Substitutions in a minibinder against a bacterial HNH nuclease domain-containing protein

The target was a bacterial HNH nuclease domain-containing protein, possibly a single domain of it.

Target sequence: MRRLLPAEHKRAFKLAAMRDCSRRCVYCGSPLEYARATLDHVHPLAKGGTHSPGNVVSACPPCNRLKADMLPAEFFLRHPWAGSNFILYARAVHRALKRQARRAVSLAYAGARAA

Starting binder sequence: MSKEEIIEFIDDANKSLAFMESFLKQLDKQYKKNGKSKYKKARKQIKKGLKYVKEIKEILKELKKIIE

Co-folded model of the target and the binder:
């Protein structure tokens, strides 16, 4: 089931995405101010993407328009420079996801003992 | 975290990992084809990314086992 972002949640996702991308466009690396930053789904929602970390990123308006609703494989093949920048970003996101997964394991163990 | 929240986290993480793994493998093949020495540093970064994917998958399997 595809989920649409409510306006309130959209703001929160945008702030988180900008922090994860060091306030730069994930594709071209240009600095972003909040007002100009767009929220992009690397794997589009219309094609089965989710609101998960790593899939929700910040991008400048030109890069967001250039990517449109392309699947990431197509986009990065057409624009190798964007692929190179995304590799660096992906490592940072994966490092954070690893921490989140470890925290979830710790909480799950605590919950299991309490039960 | 509730069991339902953990299940959703695992599902979302696995979808993100599947995309990233596919992307990194495709990009590595492209770089190998188009000049091994030219893309040496980038290919190292891709390999690190693939290692992270494997590590996270292992943690997610552990998490799934705890809540079963």

All structures and changes in binding were computational predictions, not measurements.

After E8→D, the binder was predicted to bind much as before. Neither acidic side chain, in the binder's first helix, made steady contact with the target, which probably left the shortening with little to affect. The starting design remained the incumbent.

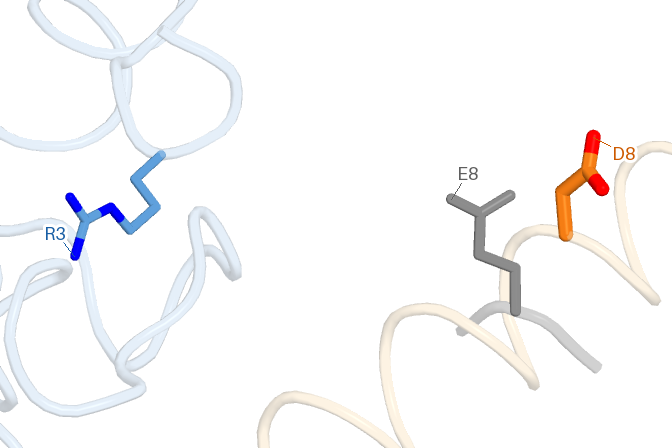
E8→D near target R3, with the old side chain in gray, the new one in orange and the target in blue. These views use one predicted model apiece and draw its polar contacts as dashes; the description keeps to bonds found in a majority of the models.

With F9→S, predicted affinity fell sharply. In the first helix, F9 had lain against target L97, Q100 and A101, and with serine the binder could not be placed reliably. A small hydroxyl side chain presumably could not replace the nonpolar surface of the ring. F9 was retained.

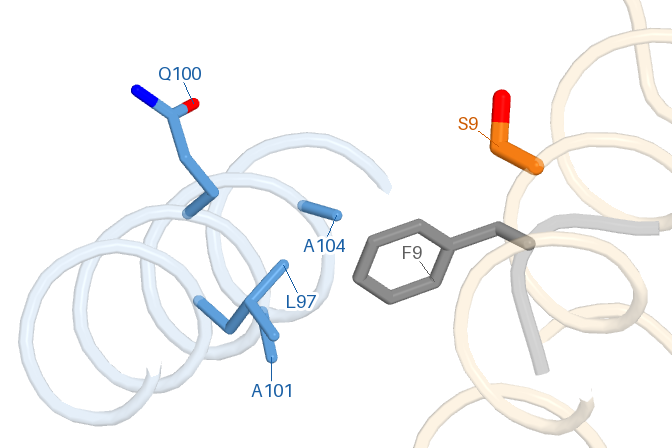
F9→S with target L97, Q100, A101 and A104.

S37→K was neutral for predicted binding. This binder loop position had no persistent contact with the target as either residue, so the added charge apparently found no partner. The incumbent was unchanged.

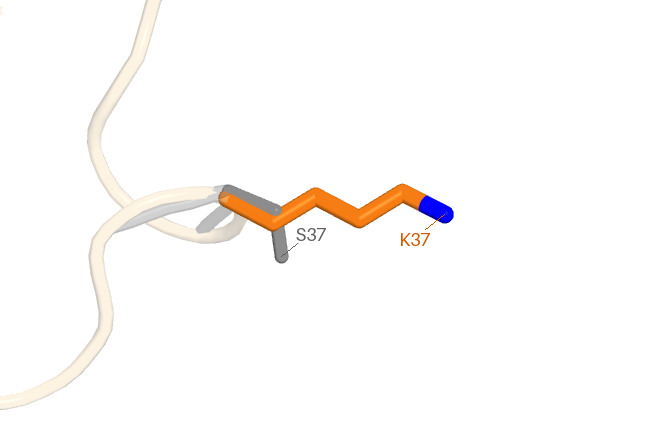
S37→K, with the old binder overlaid on the new pose and no target residue near enough to draw.

After G49→L, the binder was expected to bind more tightly. The glycine, in the second helix, had only grazed target H94, whereas leucine reached A90, R91 and H94. It probably filled space left empty against this target helix, and leucine also favors helical structure more than glycine does. Nearby contacts rearranged, with binder L27 trading target I87 for A73. This variant became the incumbent.

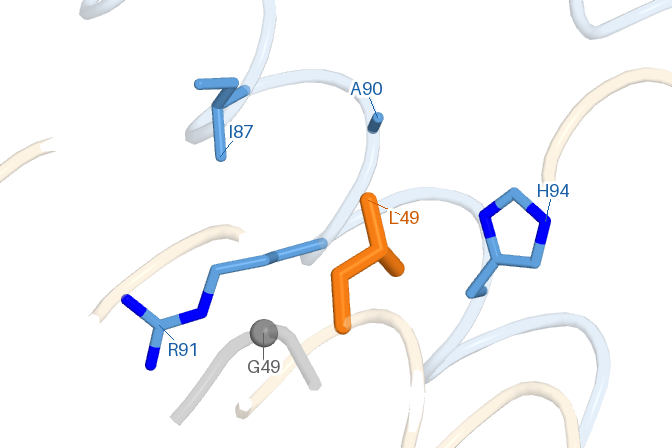
G49→L with target I87, A90, R91 and H94.

With A42→Y and I67→V together, modelled affinity stayed about level. In the second helix, A42 had brushed target S84 and I87, and the tyrosine rested against P80 and S84. Binder position 67 remained marginal to target A108. Binder Q45 and Y31 gained hydrogen bonds and Q30 lost a contact, but the contacts did not explain the absence of a net gain. Neither substitution was kept.

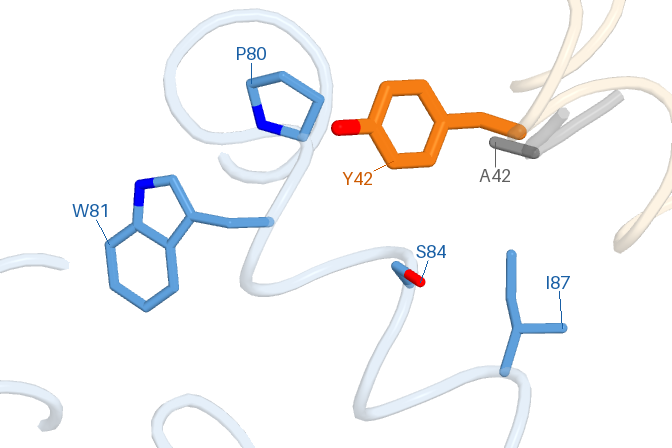
A42→Y with target P80, W81, S84 and I87.

S16→F was a gain for predicted binding. The serine, in the first helix, had scarcely reached target G54. Phenylalanine spanned P53 and G54 in a target loop and V93, H94 and L97 in a target helix, suggesting that the ring covered a largely nonpolar patch between them. Binder K15 also came against target P53. The variant replaced the incumbent.

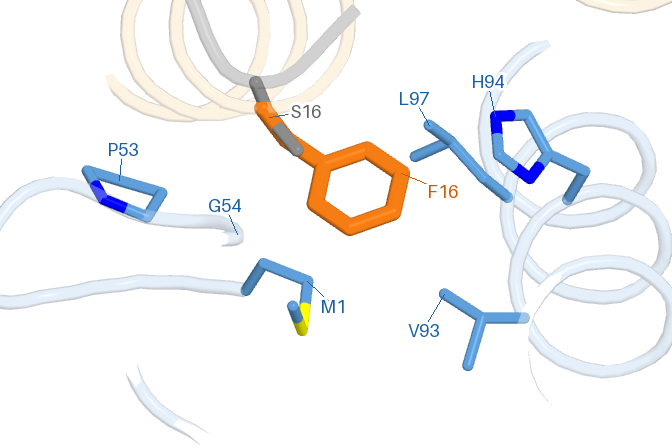
S16→F with target P53, G54, V93, H94 and L97.

After Y39→R and L49→K, the binder was predicted to bind far more loosely. The binder's loop residue Y39 had leaned on target L77, while arginine only skimmed S84. K49 formed hydrogen bonds to the backbone of target I87 and A90 and touched H94, but lost leucine's contact with R91. Placing positive charges at two nonpolar contacts, one beside a target arginine, was a plausible cause, although their effects could not be separated. Both were discarded.

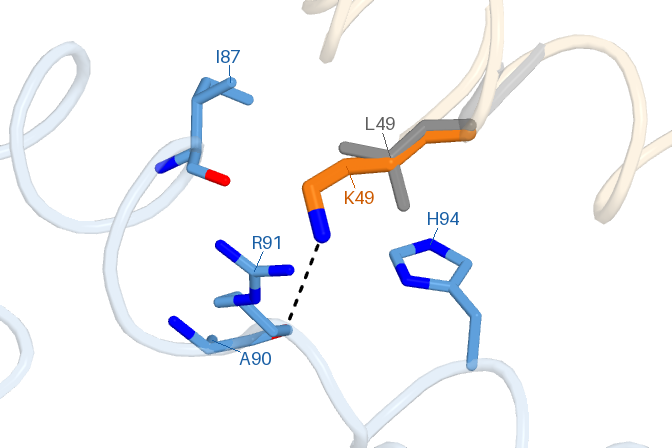
L49→K with target I87, A90, R91 and H94, the old binder overlaid on the new pose.

With I56→Y, computed affinity dropped steeply. In the second helix, I56 had nestled among target H94, L97 and K98, and the tyrosine variant yielded no dependable binding arrangement. The long ring with its polar tip may have fitted poorly in a site suited to a compact aliphatic group. The incumbent stood.

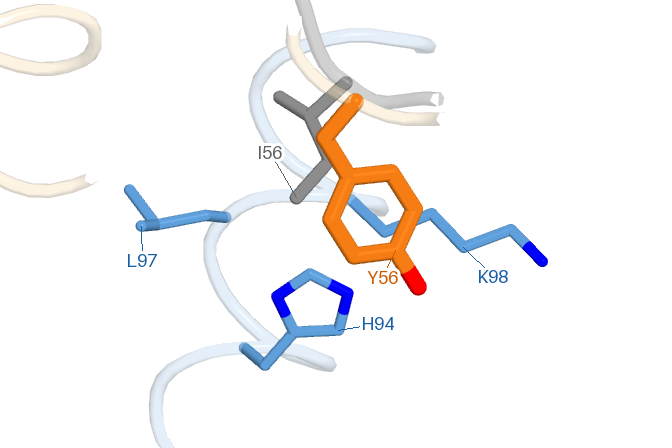
I56→Y with target H94, L97 and K98.

The combination of F23→L, Q30→N, Y31→F and I59→V was a large loss for predicted binding. In the binder's first helix, position 23 gave up target V42 and F86 while gaining A73, position 30 left A73 for a faint contact with L77, and position 31 left F76 and L77 for the fringes of G83 and S84. In the second helix, V59 no longer reached target K98. All the new side chains were smaller, so the interface may have thinned in several places, but none could be blamed individually. The set was dropped.

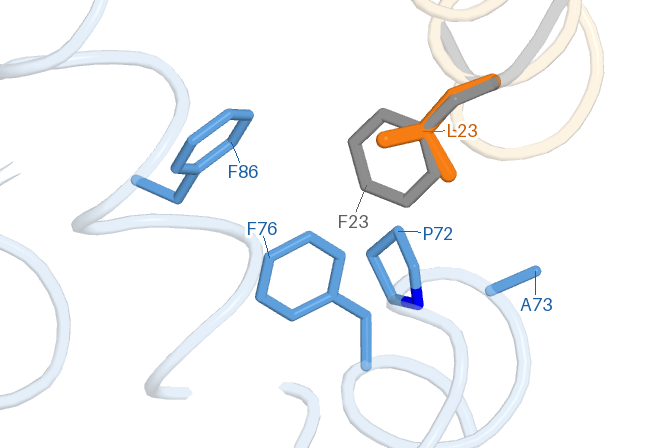
F23→L with target P72, A73, F76 and F86, the old binder overlaid on the new pose.

After K15→F, F19→Q, L27→I and I59→L, the binder was expected to bind about as before. F15 met target P53 more lightly than lysine had, and Q19 kept G54 and N55 but lost V42. I27 exchanged target A73 for F86, and L59 kept A101 and R102 without K98. Binder M20 gained target F86 and A90. These positions may have been tolerant, or gains and losses may have cancelled. None of the substitutions was carried forward.

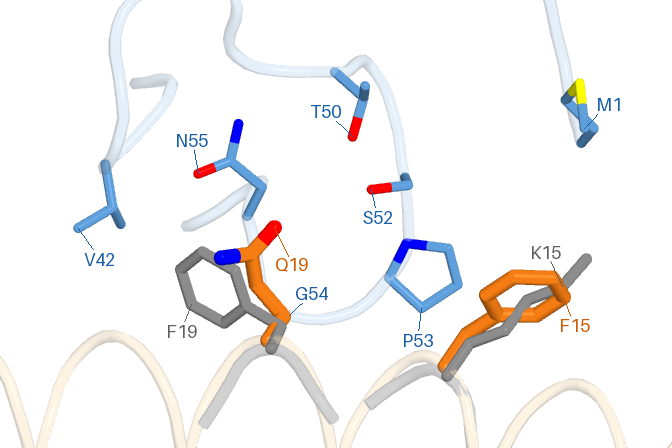
F19→Q and K15→F with target V42, P53, G54 and N55 among the residues drawn.

With E8→D, M20→F, Y52→I and V53→D, predicted affinity increased. M20, in the first helix, had touched target H94, and phenylalanine extended this to F86 and A90. In the second helix, I52 kept target H94 but lost R95, while D53 formed a hydrogen bond to H94, which valine had hardly reached. D8 again made no steady contact and had been neutral alone. Broader aromatic coverage and the new hydrogen bond were both plausible contributors, though neither was tested separately. The whole set entered the incumbent.

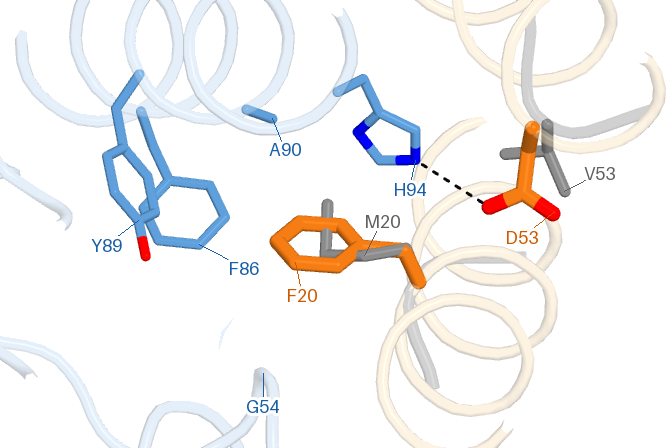
M20→F and V53→D with target G54, F86, Y89, A90 and H94.

F23→M with I66→L was a gain for modelled binding. M23 retained target P72 and F86 and exchanged F76 for V42. L66, near the end of the second helix, met the same target residues as isoleucine, namely V105, A108 and Y109. Binder F20 gained target Y89 and V93, and F19 gained F86, although F9 lost L97. The flexible methionine may have let neighboring rings settle, but a contribution from L66 could not be excluded. This variant became the incumbent.

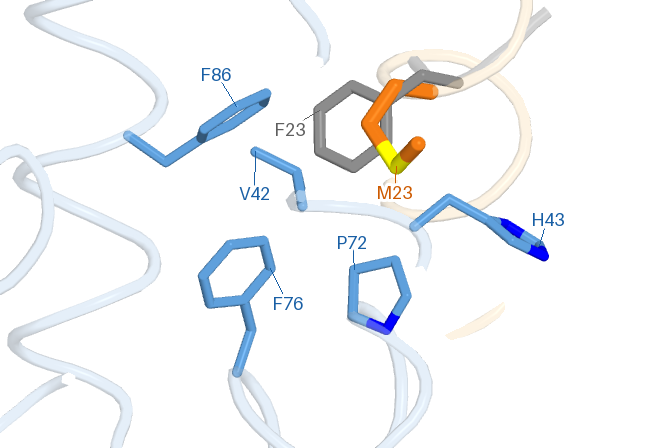
F23→M with target V42, H43, P72, F76 and F86.

After I56→E, the binder was predicted to bind much more weakly. Glutamate still lay against target L97 and K98 and formed a hydrogen bond to H94, while binder K15 and F16 lost target P53. The hydrogen bond probably did not repay the cost of putting a carboxylate where a hydrophobic side chain had sat. I56 was retained.

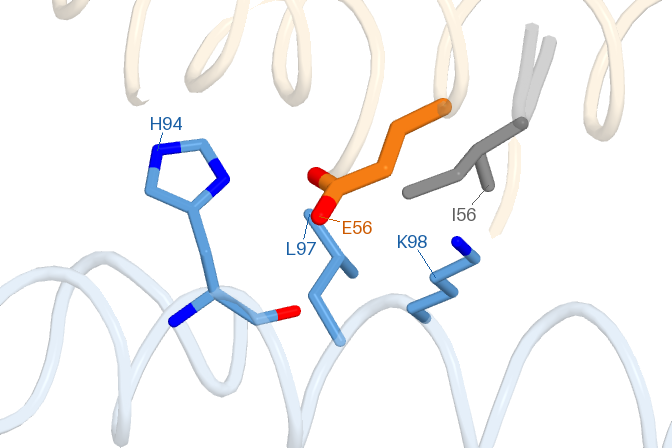
I56→E with target H94, L97 and K98.

With M23→N, expected affinity changed little. Asparagine kept target F86 but lost V42 and P72, and binder L24 gained A90. Tolerance of a small polar residue suggested that the methionine's extra contacts were not essential. The incumbent kept M23.

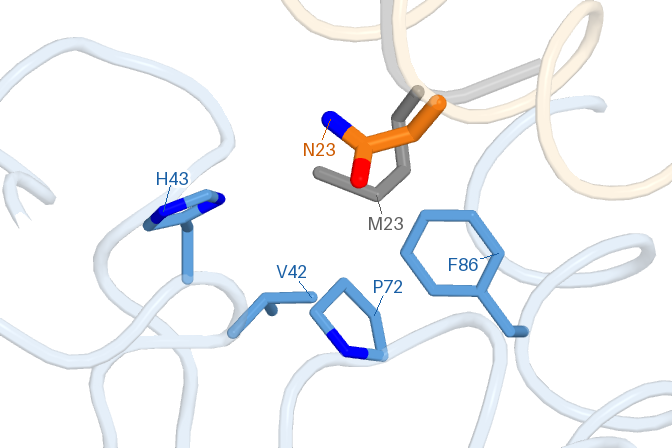
M23→N with target V42, H43, P72 and F86.

I56→D was a large loss for predicted binding. Aspartate formed a hydrogen bond to target H94 but lost isoleucine's contacts with L97 and K98. The binder shifted on the target, and its K15 and F16 left P53. As with glutamate, a polar bond appeared to be a poor replacement for nonpolar contact here. The substitution was not kept.

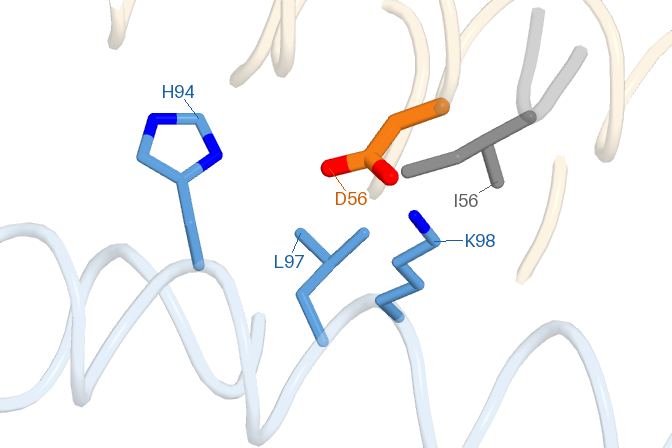
I56→D with target H94, L97 and K98.

After F16→W and I56→D, the binder was expected to bind far more loosely. W16 lay against target V42, G54 and N55, leaving D20, P53, V93 and L97. D56 formed a salt bridge with target K98, while binder E55 lost its own. Because I56→D alone had already caused a large predicted loss, the result showed only that tryptophan did not rescue it. The incumbent was unchanged.

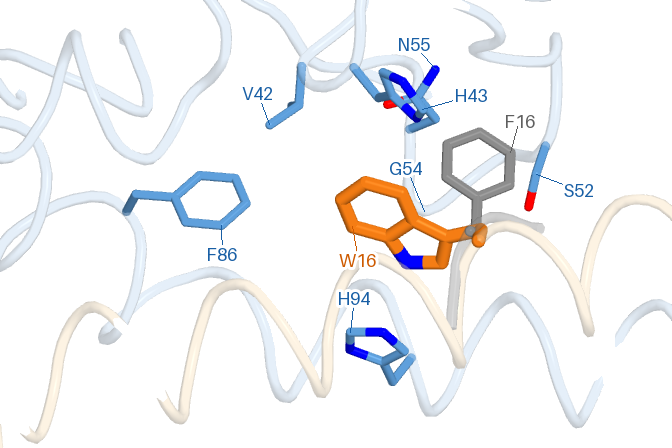
F16→W with target V42, G54, N55, F86 and H94 among the residues drawn, the old binder overlaid on the new pose.

The best design overall carried E8→D, S16→F, M20→F, F23→M, G49→L, Y52→I, V53→D and I66→L. It was predicted to bind far better than the starting design, and its interface was modelled with confidence.

Final binder sequence: MSKEEIIDFIDDANKFLAFFESMLKQLDKQYKKNGKSKYKKARKQIKKLLKIDKEIKEILKELKKLIE

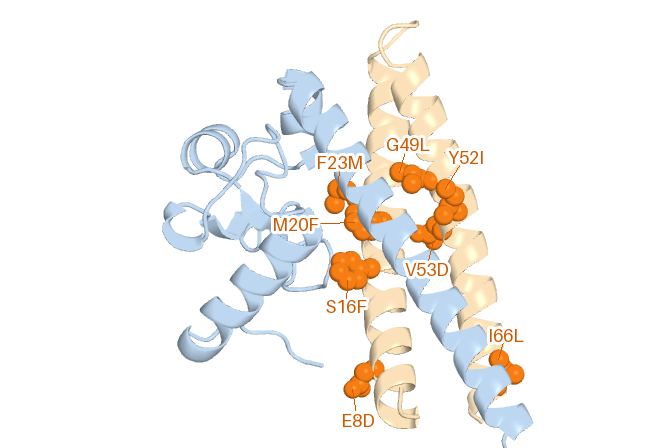
The final complex, with the target in pale blue, the binder in pale orange and side chains differing from the start as orange spheres.

The predictions favored hydrophobic coverage of the target surface running from F86 through H94 and L97 to A101. Single substitutions gave the clearest support for four binder positions: phenylalanine at 9 against target Q100 and A101, phenylalanine at 16 between the P53–G54 loop and V93 and L97, leucine at 49 against A90, R91 and H94, and isoleucine at 56 among H94, L97 and K98. Binder F20 over target F86 and A90, and D53 as a hydrogen-bond partner for H94, were favored only as part of a group, as were M23 and L66. Binder E55 and E62 kept polar contacts with target K98 and Y109 but were not varied.

The predictions disfavored shrinking binder F9 to serine and replacing I56 with tyrosine or an acid, even when the acid gained a hydrogen bond. Positive charges at binder 39 and 49 together, and smaller side chains at 23, 30, 31 and 59 together, were also disfavored. The changes tried at binder 8 and 37, which made no steady contact, and the added bulk at 42 offered no predicted advantage.